Mutations in a nanobody designed against an XRE family transcriptional regulator

The target is an XRE family transcriptional regulator from Pseudomonadota, or possibly one domain of it: MKNKRRSFGKILRQIRVQSGFTQEALGLESGIDRSYISLIERGESSPTLDTILQLCTALDISLSYLAAKYESEMQQE

The starting nanobody, numbered sequentially rather than by an antibody scheme, is: QVQLVESGGGLVQPRGSLRLSCAASGFTVSSAPMSWYRQAPGKEREMVSTIFSRNGRTNYSDSVKGRFTISRDNAKNTVYLHMNSLKPEDTAVYYCNAMVGILDPWGQGTQVTVSS

In silico complex, binder last:
Amino acid sequence: MKNKRRSFGKILRQIRVQSGFTQEALGLESGIDRSYISLIERGESSPTLDTILQLCTALDISLSYLAAKYESEMQQE
Amino acid sequence: QVQLVESGGGLVQPRGSLRLSCAASGFTVSSAPMSWYRQAPGKEREMVSTIFSRNGRTNYSDSVKGRFTISRDNAKNTVYLHMNSLKPEDTAVYYCNAMVGILDPWGQGTQVTVSS
């Protein structure tokens, strides 16, 4: 569980930075609290599906893109 | 197969202008977020600008806001970076990147040098 959260948090941070968002700016665009985004990226909270979908909309990515990046990260050992 | 080819770099005087091009093949530039990055010698690669496909939004790093403009030409399947008011600190290799597929393709880069 912790490894899964850390991998998701890593992928979210990578995608956010690629998109040119600070955590604050992504929070404003997505409607998700900045501190919650920070917790998710550090692997300290597991986002709900609704939160994931809001983040995808703000980042202009599909859920399938995010899932593919996550699955690829989980298999890199 | 997905490819990105950057062009348009060169040597320019301070306060000059350049337009960089990123020609894409294997996907449509309007279908994914597209970004410009740059890497100066001895520094980490940094985001410069992103253009989003869905809402037409653009993001810029603070260091280039007001001087650089990212744009998209769907007919040519190309993304541009219009660079104005260039400064010596803008000297770097500029890379194009697309958020498509697992690998997120990168171009080979184009050198921009702003003389002191």

All structures and effects on binding are computed estimates, not measurements.

Trial 1 introduces F52Y into the starting design, which serves as the first template. Binder Phe52, in CDR2, rests against target Ser19, Phe21, Leu59 and Asp60. Variant F52Y is annotated as affinity-lowering in the prediction. It cannot be placed on the target with confidence, so its contacts are unknown. The added hydroxyl may lack room or a hydrogen-bond partner in this partly hydrophobic site.

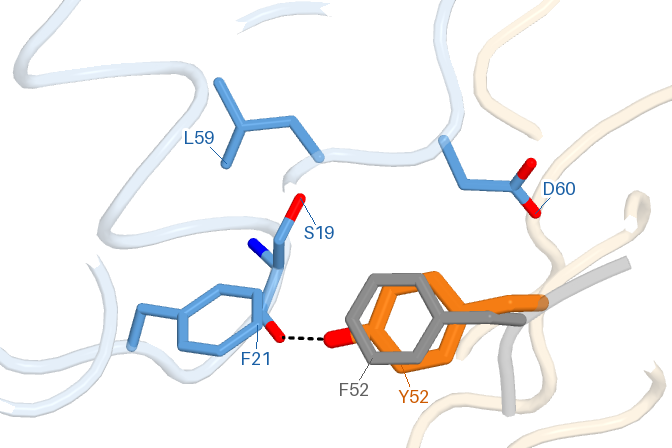
F52Y beside target Ser19, Phe21, Leu59 and Asp60, with the old side chain in gray, the new one in orange and target residues in blue. In every panel, a dashed line is a polar contact in that particular model; only those that persist from model to model count as bonds in the text.

Trial 2 tests F52W, replacing the same ring between target Ser19, Phe21, Leu59 and Asp60. Judged against the template, the variant's predicted hold on the target is looser. Again no reliable binding mode emerges. Tyrosine and tryptophan are both larger and more polar than phenylalanine, which suggests that the site accepts little of either change.

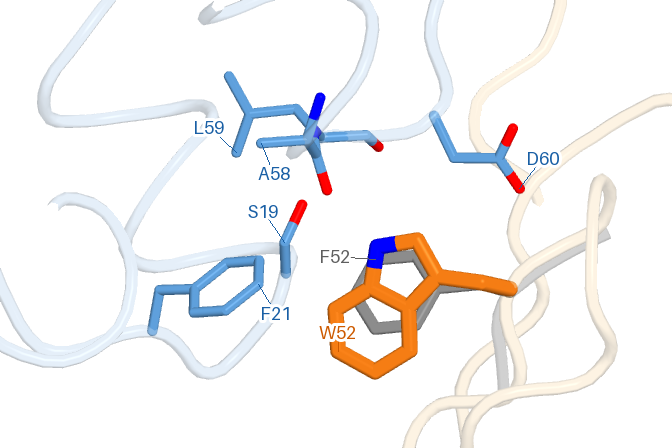
F52W with target Ser19, Phe21, Ala58, Leu59 and Asp60.

Trial 3 makes the CDR1 mutation P33M. Binder Pro33 lies against target Asp60. Predicted binding by the variant trails that of the template, and its position on the target is uncertain. A long methionine may crowd Asp60, which also receives hydrogen bonds from binder Ser53.

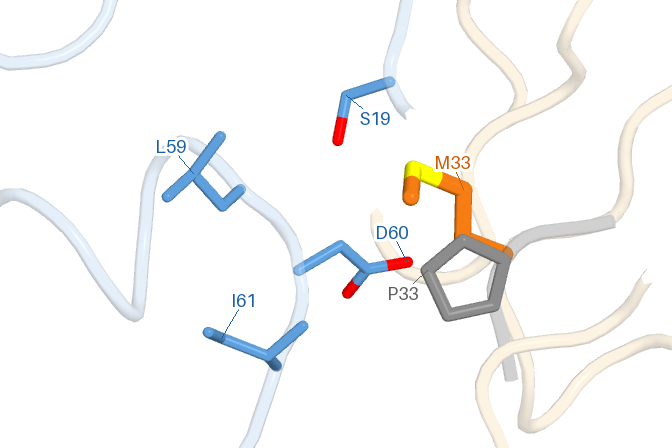
P33M with target Ser19, Leu59, Asp60 and Ile61.

Trial 4 combines P33L and F52L. Binder Pro33 and Phe52 both touch target Asp60, and Phe52 also meets Ser19, Phe21 and Leu59. The variant is classed as lowering predicted affinity and yields no dependable complex. Leucine adds bulk at position 33 and removes a flat aromatic face at position 52, and either could be responsible.

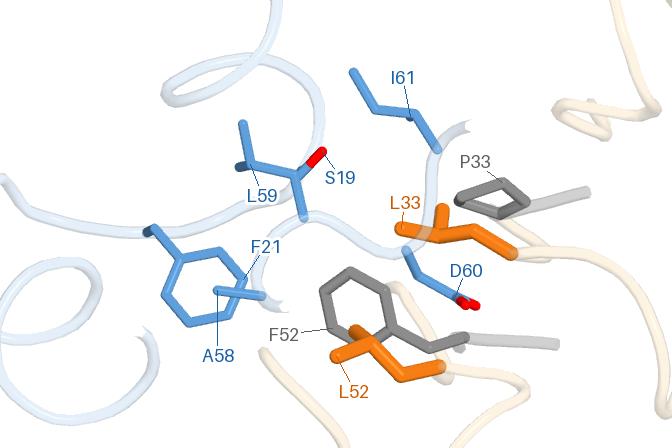
P33L and F52L with target Ser19, Phe21, Leu59 and Asp60.

Trial 5 pairs N59V in CDR2 with D104N in CDR3. Binder Asn59 hydrogen-bonds to the backbone of target Ser19 and touches Gly20. Binder Asp104 packs against and hydrogen-bonds to target Tyr65, and forms a salt bridge with Lys69. Relative to the template, the modelled hold is looser, and the arrangement of the two chains is unresolved. Valine cannot make a side-chain hydrogen bond and asparagine cannot make a salt bridge, so either loss might account for the result.

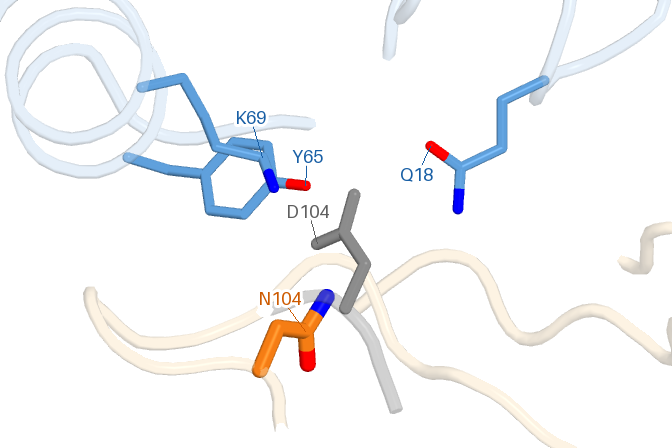
D104N with target Gln18, Tyr65 and Lys69.

Trial 6 introduces N97T at the base of CDR3, where binder Asn97 hydrogen-bonds to target Gln18. Computed binding by the variant far surpasses that of the template. Thr97 only grazes Gln18, while binder Met47 now packs against Gln18 and binder Met99 reaches target Ser19. The original hydrogen bond is evidently dispensable. Threonine, which is β-branched and suits a β-strand, may steady the base of the loop or let Gln18 settle against the framework. N97T is carried into the template.

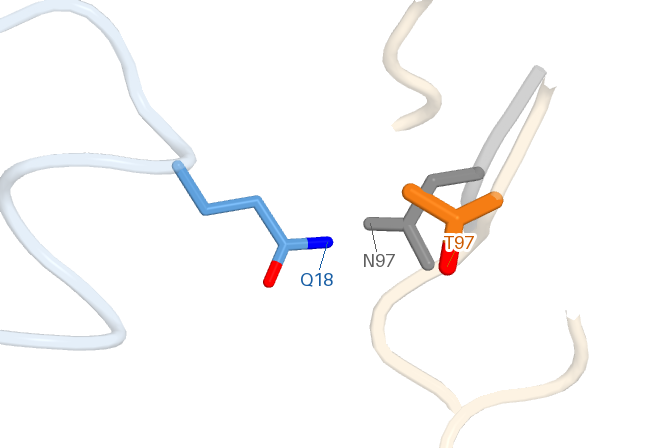
N97T with target Gln18.

Trial 7 combines P33A and M99R. Binder Pro33 touches target Asp60, and Met99, in CDR3, lies against target Ile15, Gln18, Ser19 and Tyr65. The variant is annotated as enhancing predicted affinity. Ala33 keeps the contact with Asp60. Arg99 hydrogen-bonds to target Ser19 and the backbone of Leu59, and packs against Ile61 and Tyr65. Elsewhere, binder Asn59 gains contact with target Phe21, and binder Ile102 with target Ser64 and Ala68. Binder Ser35 and Arg54 lose their hydrogen bonds to target Gln18 and Asp60, respectively. Arginine plausibly suits this site because its stem packs much as methionine does while its tip donates hydrogen bonds, although its share of the gain cannot be separated from that of Ala33. Both mutations join the template.

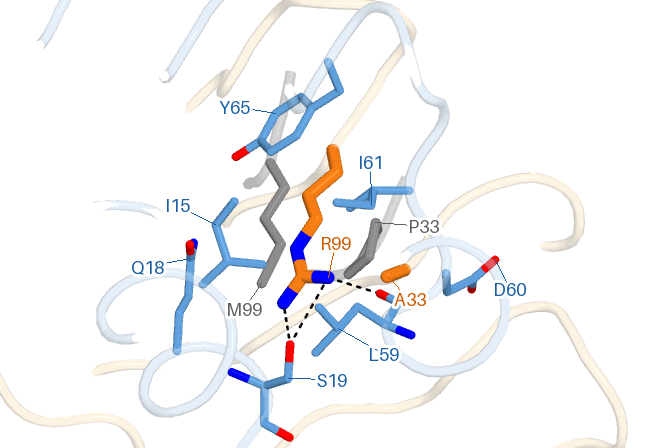
P33A and M99R with target Ile15, Gln18, Ser19, Leu59, Asp60, Ile61 and Tyr65.

Trial 8 tests N55Q. Binder Asn55, in CDR2, has no persistent contact with the target. The variant's predicted hold is neither firmer nor looser than the template's. Gln55 also stays clear of the target, which probably explains the indifference. Neighboring binder Arg54 gives up packing against target Thr57 for a salt bridge with Glu29 and a hydrogen bond to the backbone of Ala58, with no evident net benefit. The template keeps Asn55.

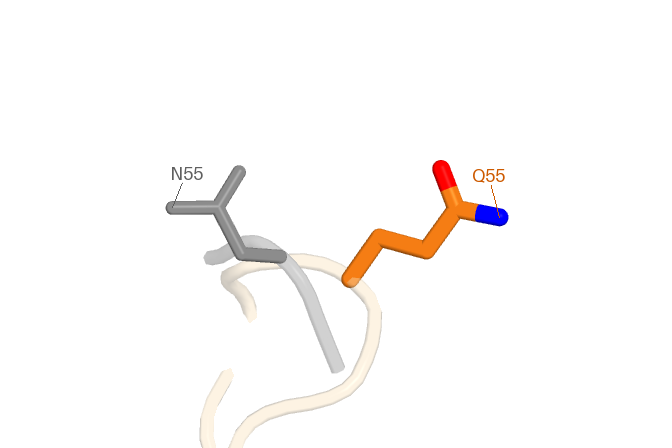
N55Q, with no target residue near enough to be drawn.

Trial 9 makes two CDR3 mutations, G101F and I102P. Binder Gly101 brushes target Ser62 and Tyr65, and Ile102 rests on target Ser64 and Ala68. Modelled binding by the variant falls far behind that of the template. Phe101 packs against Ser64, Tyr65 and Ala68, whereas Pro102 makes no lasting contact. Binder Arg99 gains packing with target Ser19 but loses Ile61, and binder Phe52 and Asn59 lose target Leu59 and Phe21, respectively. Removing a flexible glycine and adding a rigid proline may reshape the loop and shift the whole binder, outweighing the new aromatic contacts.

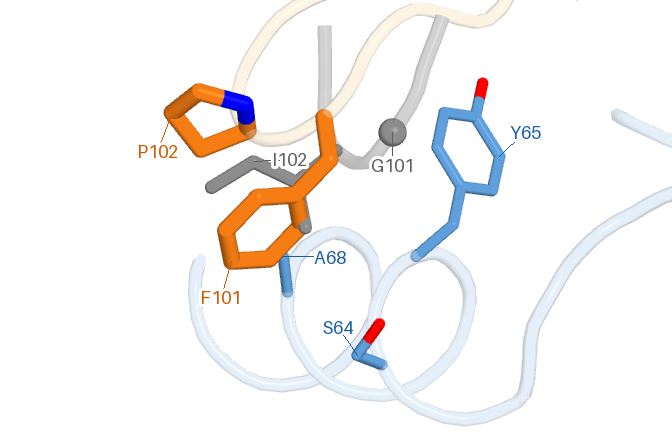
G101F and I102P with target Ser64, Tyr65 and Ala68.

Trial 10 pairs F52L with L103R. Binder Phe52 contacts target Ser19, Phe21, Leu59 and Asp60, while Leu103, in CDR3, only skims target Tyr65. The prediction marks this variant as strongly affinity-lowering. Leu52 retains Phe21 and Asp60 but no longer reaches Ser19 or Leu59, and Arg103 finds no stable partner. Binder Met47, Asn59 and Ile102 also lose contact with target Gly20, Phe21 and Ser64, respectively. Leucine appears to underfill the site that phenylalanine occupies, though Arg103 may contribute to the decline.

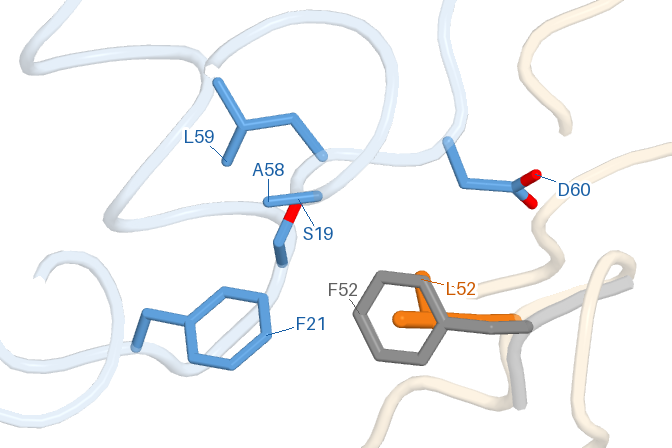
F52L with target Ser19, Phe21, Ala58, Leu59 and Asp60.

Trial 11 combines R57E and I102S. Binder Arg57, in CDR2, packs against target Phe21 and Glu29 and forms a salt bridge with the latter. Binder Ile102 touches target Ser64 and Ala68. Judged against the template, the variant's predicted hold is firmer. Ser102 keeps only the Ser64 contact, and Glu57 sits near the like charge of Glu29, which is ordinarily unfavorable. Binder Arg54 takes over the salt bridge with Glu29 and hydrogen-bonds to the backbone of target Ala58, losing its packing against target Thr57. Binder Met47 and Phe52 lose contact with target Gly20 and Leu59, respectively. Arg54 may compensate for the missing arginine, but a similar shift brings no predicted gain in trial 8, so the contacts do not readily explain the improvement. Both mutations are carried forward, and neither can be credited alone.

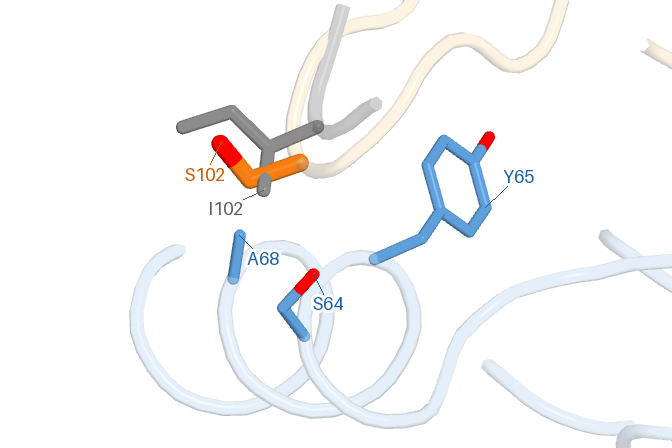
I102S with target Ser64, Tyr65 and Ala68.

Trial 12 introduces R99Y and G101Y. In the current template, binder Arg99 hydrogen-bonds to target Ser19 and the backbones of Ile15 and Leu59, and packs against Gln18, Ile61 and Tyr65. The backbone of binder Gly101 hydrogen-bonds to target Ser62. Predicted binding by the variant lags far behind that of the template, and no trustworthy complex is obtained. Tyrosine is unlikely to reproduce the hydrogen bonding of arginine, and a ring at position 101 may distort the loop.

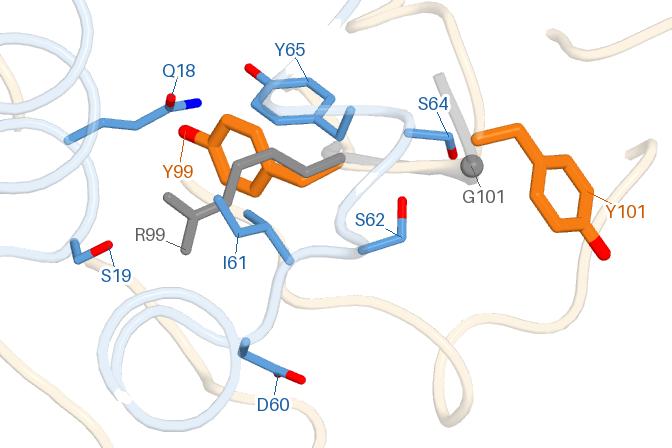
R99Y and G101Y, laid onto the template's pose, with target Gln18, Ser19, Ile61, Ser62, Ser64 and Tyr65.

Trial 13 tests R99I alone, replacing the binder arginine that links target Ile15, Ser19 and Leu59 and lies against Gln18, Ile61 and Tyr65. Variant R99I is annotated as sharply lowering predicted affinity. Its placement on the target is unreliable. Isoleucine is short, branched and unable to donate side-chain hydrogen bonds. Because methionine supports a modelled complex in earlier templates, reach and flexibility probably matter here alongside the polar tip.

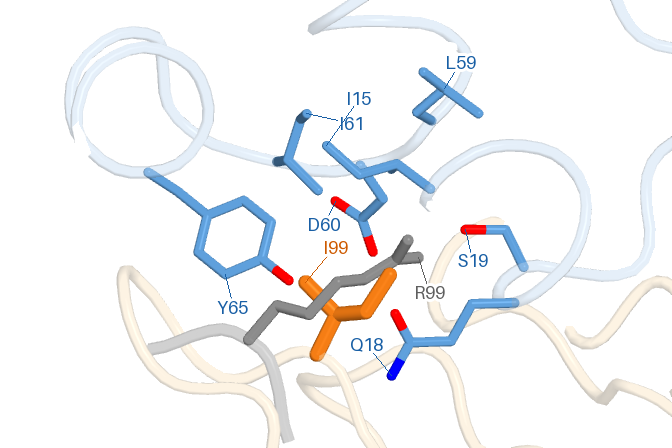
R99I with target Ile15, Gln18, Ser19, Leu59, Ile61 and Tyr65.

Trial 14 makes the CDR2 mutation T50F. Binder Thr50 hydrogen-bonds to the backbone of target Gln18 and touches Ser19. Compared with the template, the variant's computed hold is essentially unchanged. Phe50 packs against Gln18 and Ser19, binder Phe52 loses its Ser19 contact, and binder Asp104 gains a hydrogen bond to target Tyr65. These gains may roughly offset the lost contacts, including the threonine hydrogen bond. The template keeps Thr50.

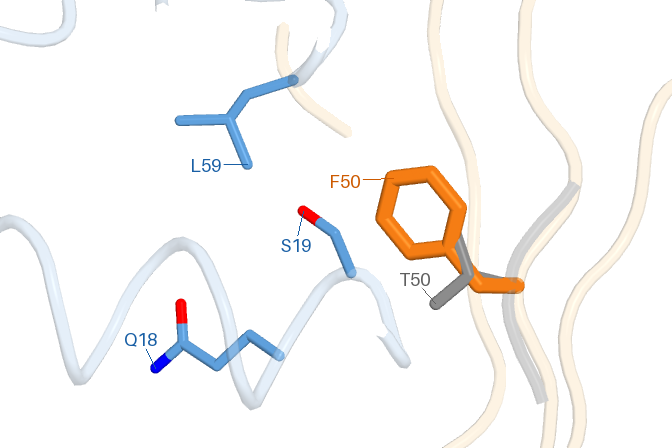
T50F with target Gln18, Ser19 and Leu59.

Trial 15 combines S35G with T50F. Binder Ser35, in CDR1, is now only marginally in contact with target Gln18, while Thr50 bonds to the Gln18 backbone and touches Ser19. Predicted binding by the variant resembles that of the template. Gly35 has no regular contact with the target, and Phe50 rests on Ser19. Binder Tyr37 gains a hydrogen bond to the Gln18 backbone and Asp104 one to target Tyr65, while binder Met47 loses Gln18. Since T50F alone is also neutral, the Ser35 side chain seems to matter little in this background. Neither mutation is retained.

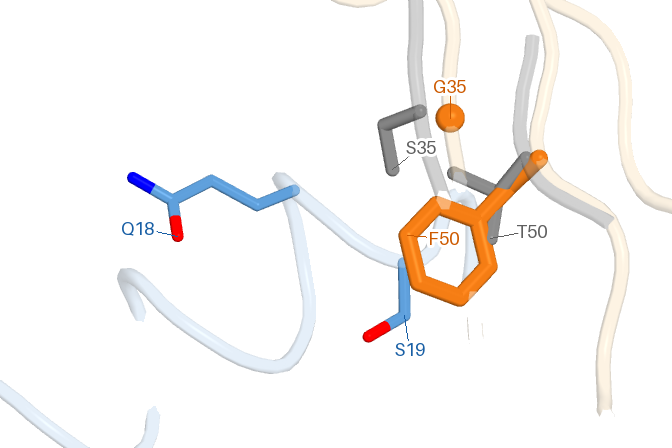
S35G and T50F with target Gln18 and Ser19.

Trial 16 pairs A33K with S35G. Binder Ala33 lies against target Asp60, and Ser35 grazes target Gln18. The prediction classes the variant as strongly affinity-lowering and gives no credible binding mode. Lysine could in principle pair with Asp60, but the results with methionine and leucine suggest that position 33 has little room. Lys33 is the likelier cause, although S35G has proved tolerable only alongside Phe50.

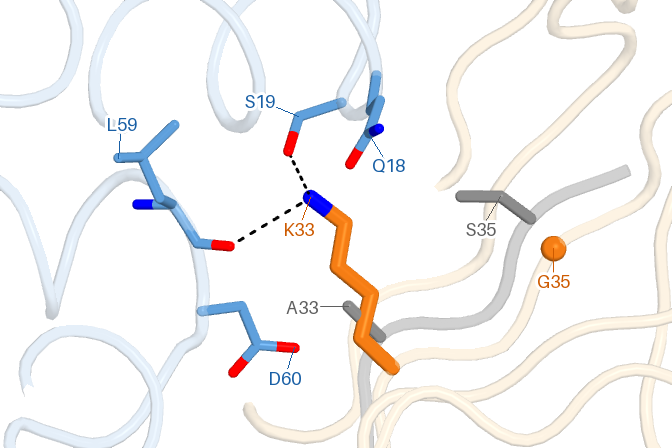
A33K and S35G with target Gln18, Ser19, Leu59 and Asp60.

The best design overall is the variant from trial 11, which carries P33A, R57E, N97T, M99R and I102S. It is predicted to bind far better than the starting nanobody, with moderate confidence in the modelled interface.

Its sequence is: QVQLVESGGGLVQPRGSLRLSCAASGFTVSSAAMSWYRQAPGKEREMVSTIFSRNGETNYSDSVKGRFTISRDNAKNTVYLHMNSLKPEDTAVYYCTARVGSLDPWGQGTQVTVSS

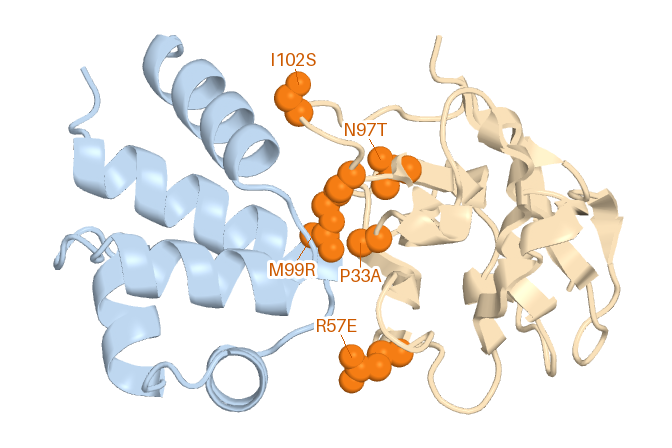
The whole final complex, with the target in pale blue, the binder in pale orange and side chains that differ from the start as orange spheres.

Against this target, the predictions favor a binder that surrounds Gln18 and Ser19 and also engages the stretch from Leu59 to Tyr65. Binder position 99 is best served by a long, flexible hydrogen-bond donor, with arginine reaching target Ser19 and the backbones of Ile15 and Leu59. Position 52 favors phenylalanine against target Ser19, Phe21 and Asp60, and position 33 a compact residue beside Asp60. Threonine is much preferred to asparagine at position 97, leaving target Gln18 against binder Tyr37 and Met47. The favored design also keeps polar links from binder Ser53 to target Asp60, Arg54 to Glu29, Asn59 to the Ser19 backbone, Gly101 to Ser62, and Asp104 to Lys69, although none is tested in isolation. Binder positions 50 and 55 tolerate the substitutions tried, as does 35 alongside Phe50, while Glu57 and Ser102 are supported only as a pair. The predictions argue against long or bulky side chains at position 33, larger rings at 52 and isoleucine at 99. On the weaker evidence of paired mutations, they also disfavor leucine at 52, aromatic residues at 99 or 101, proline at 102, arginine at 103, and removing the Asn59 hydrogen bond together with the Asp104 charge.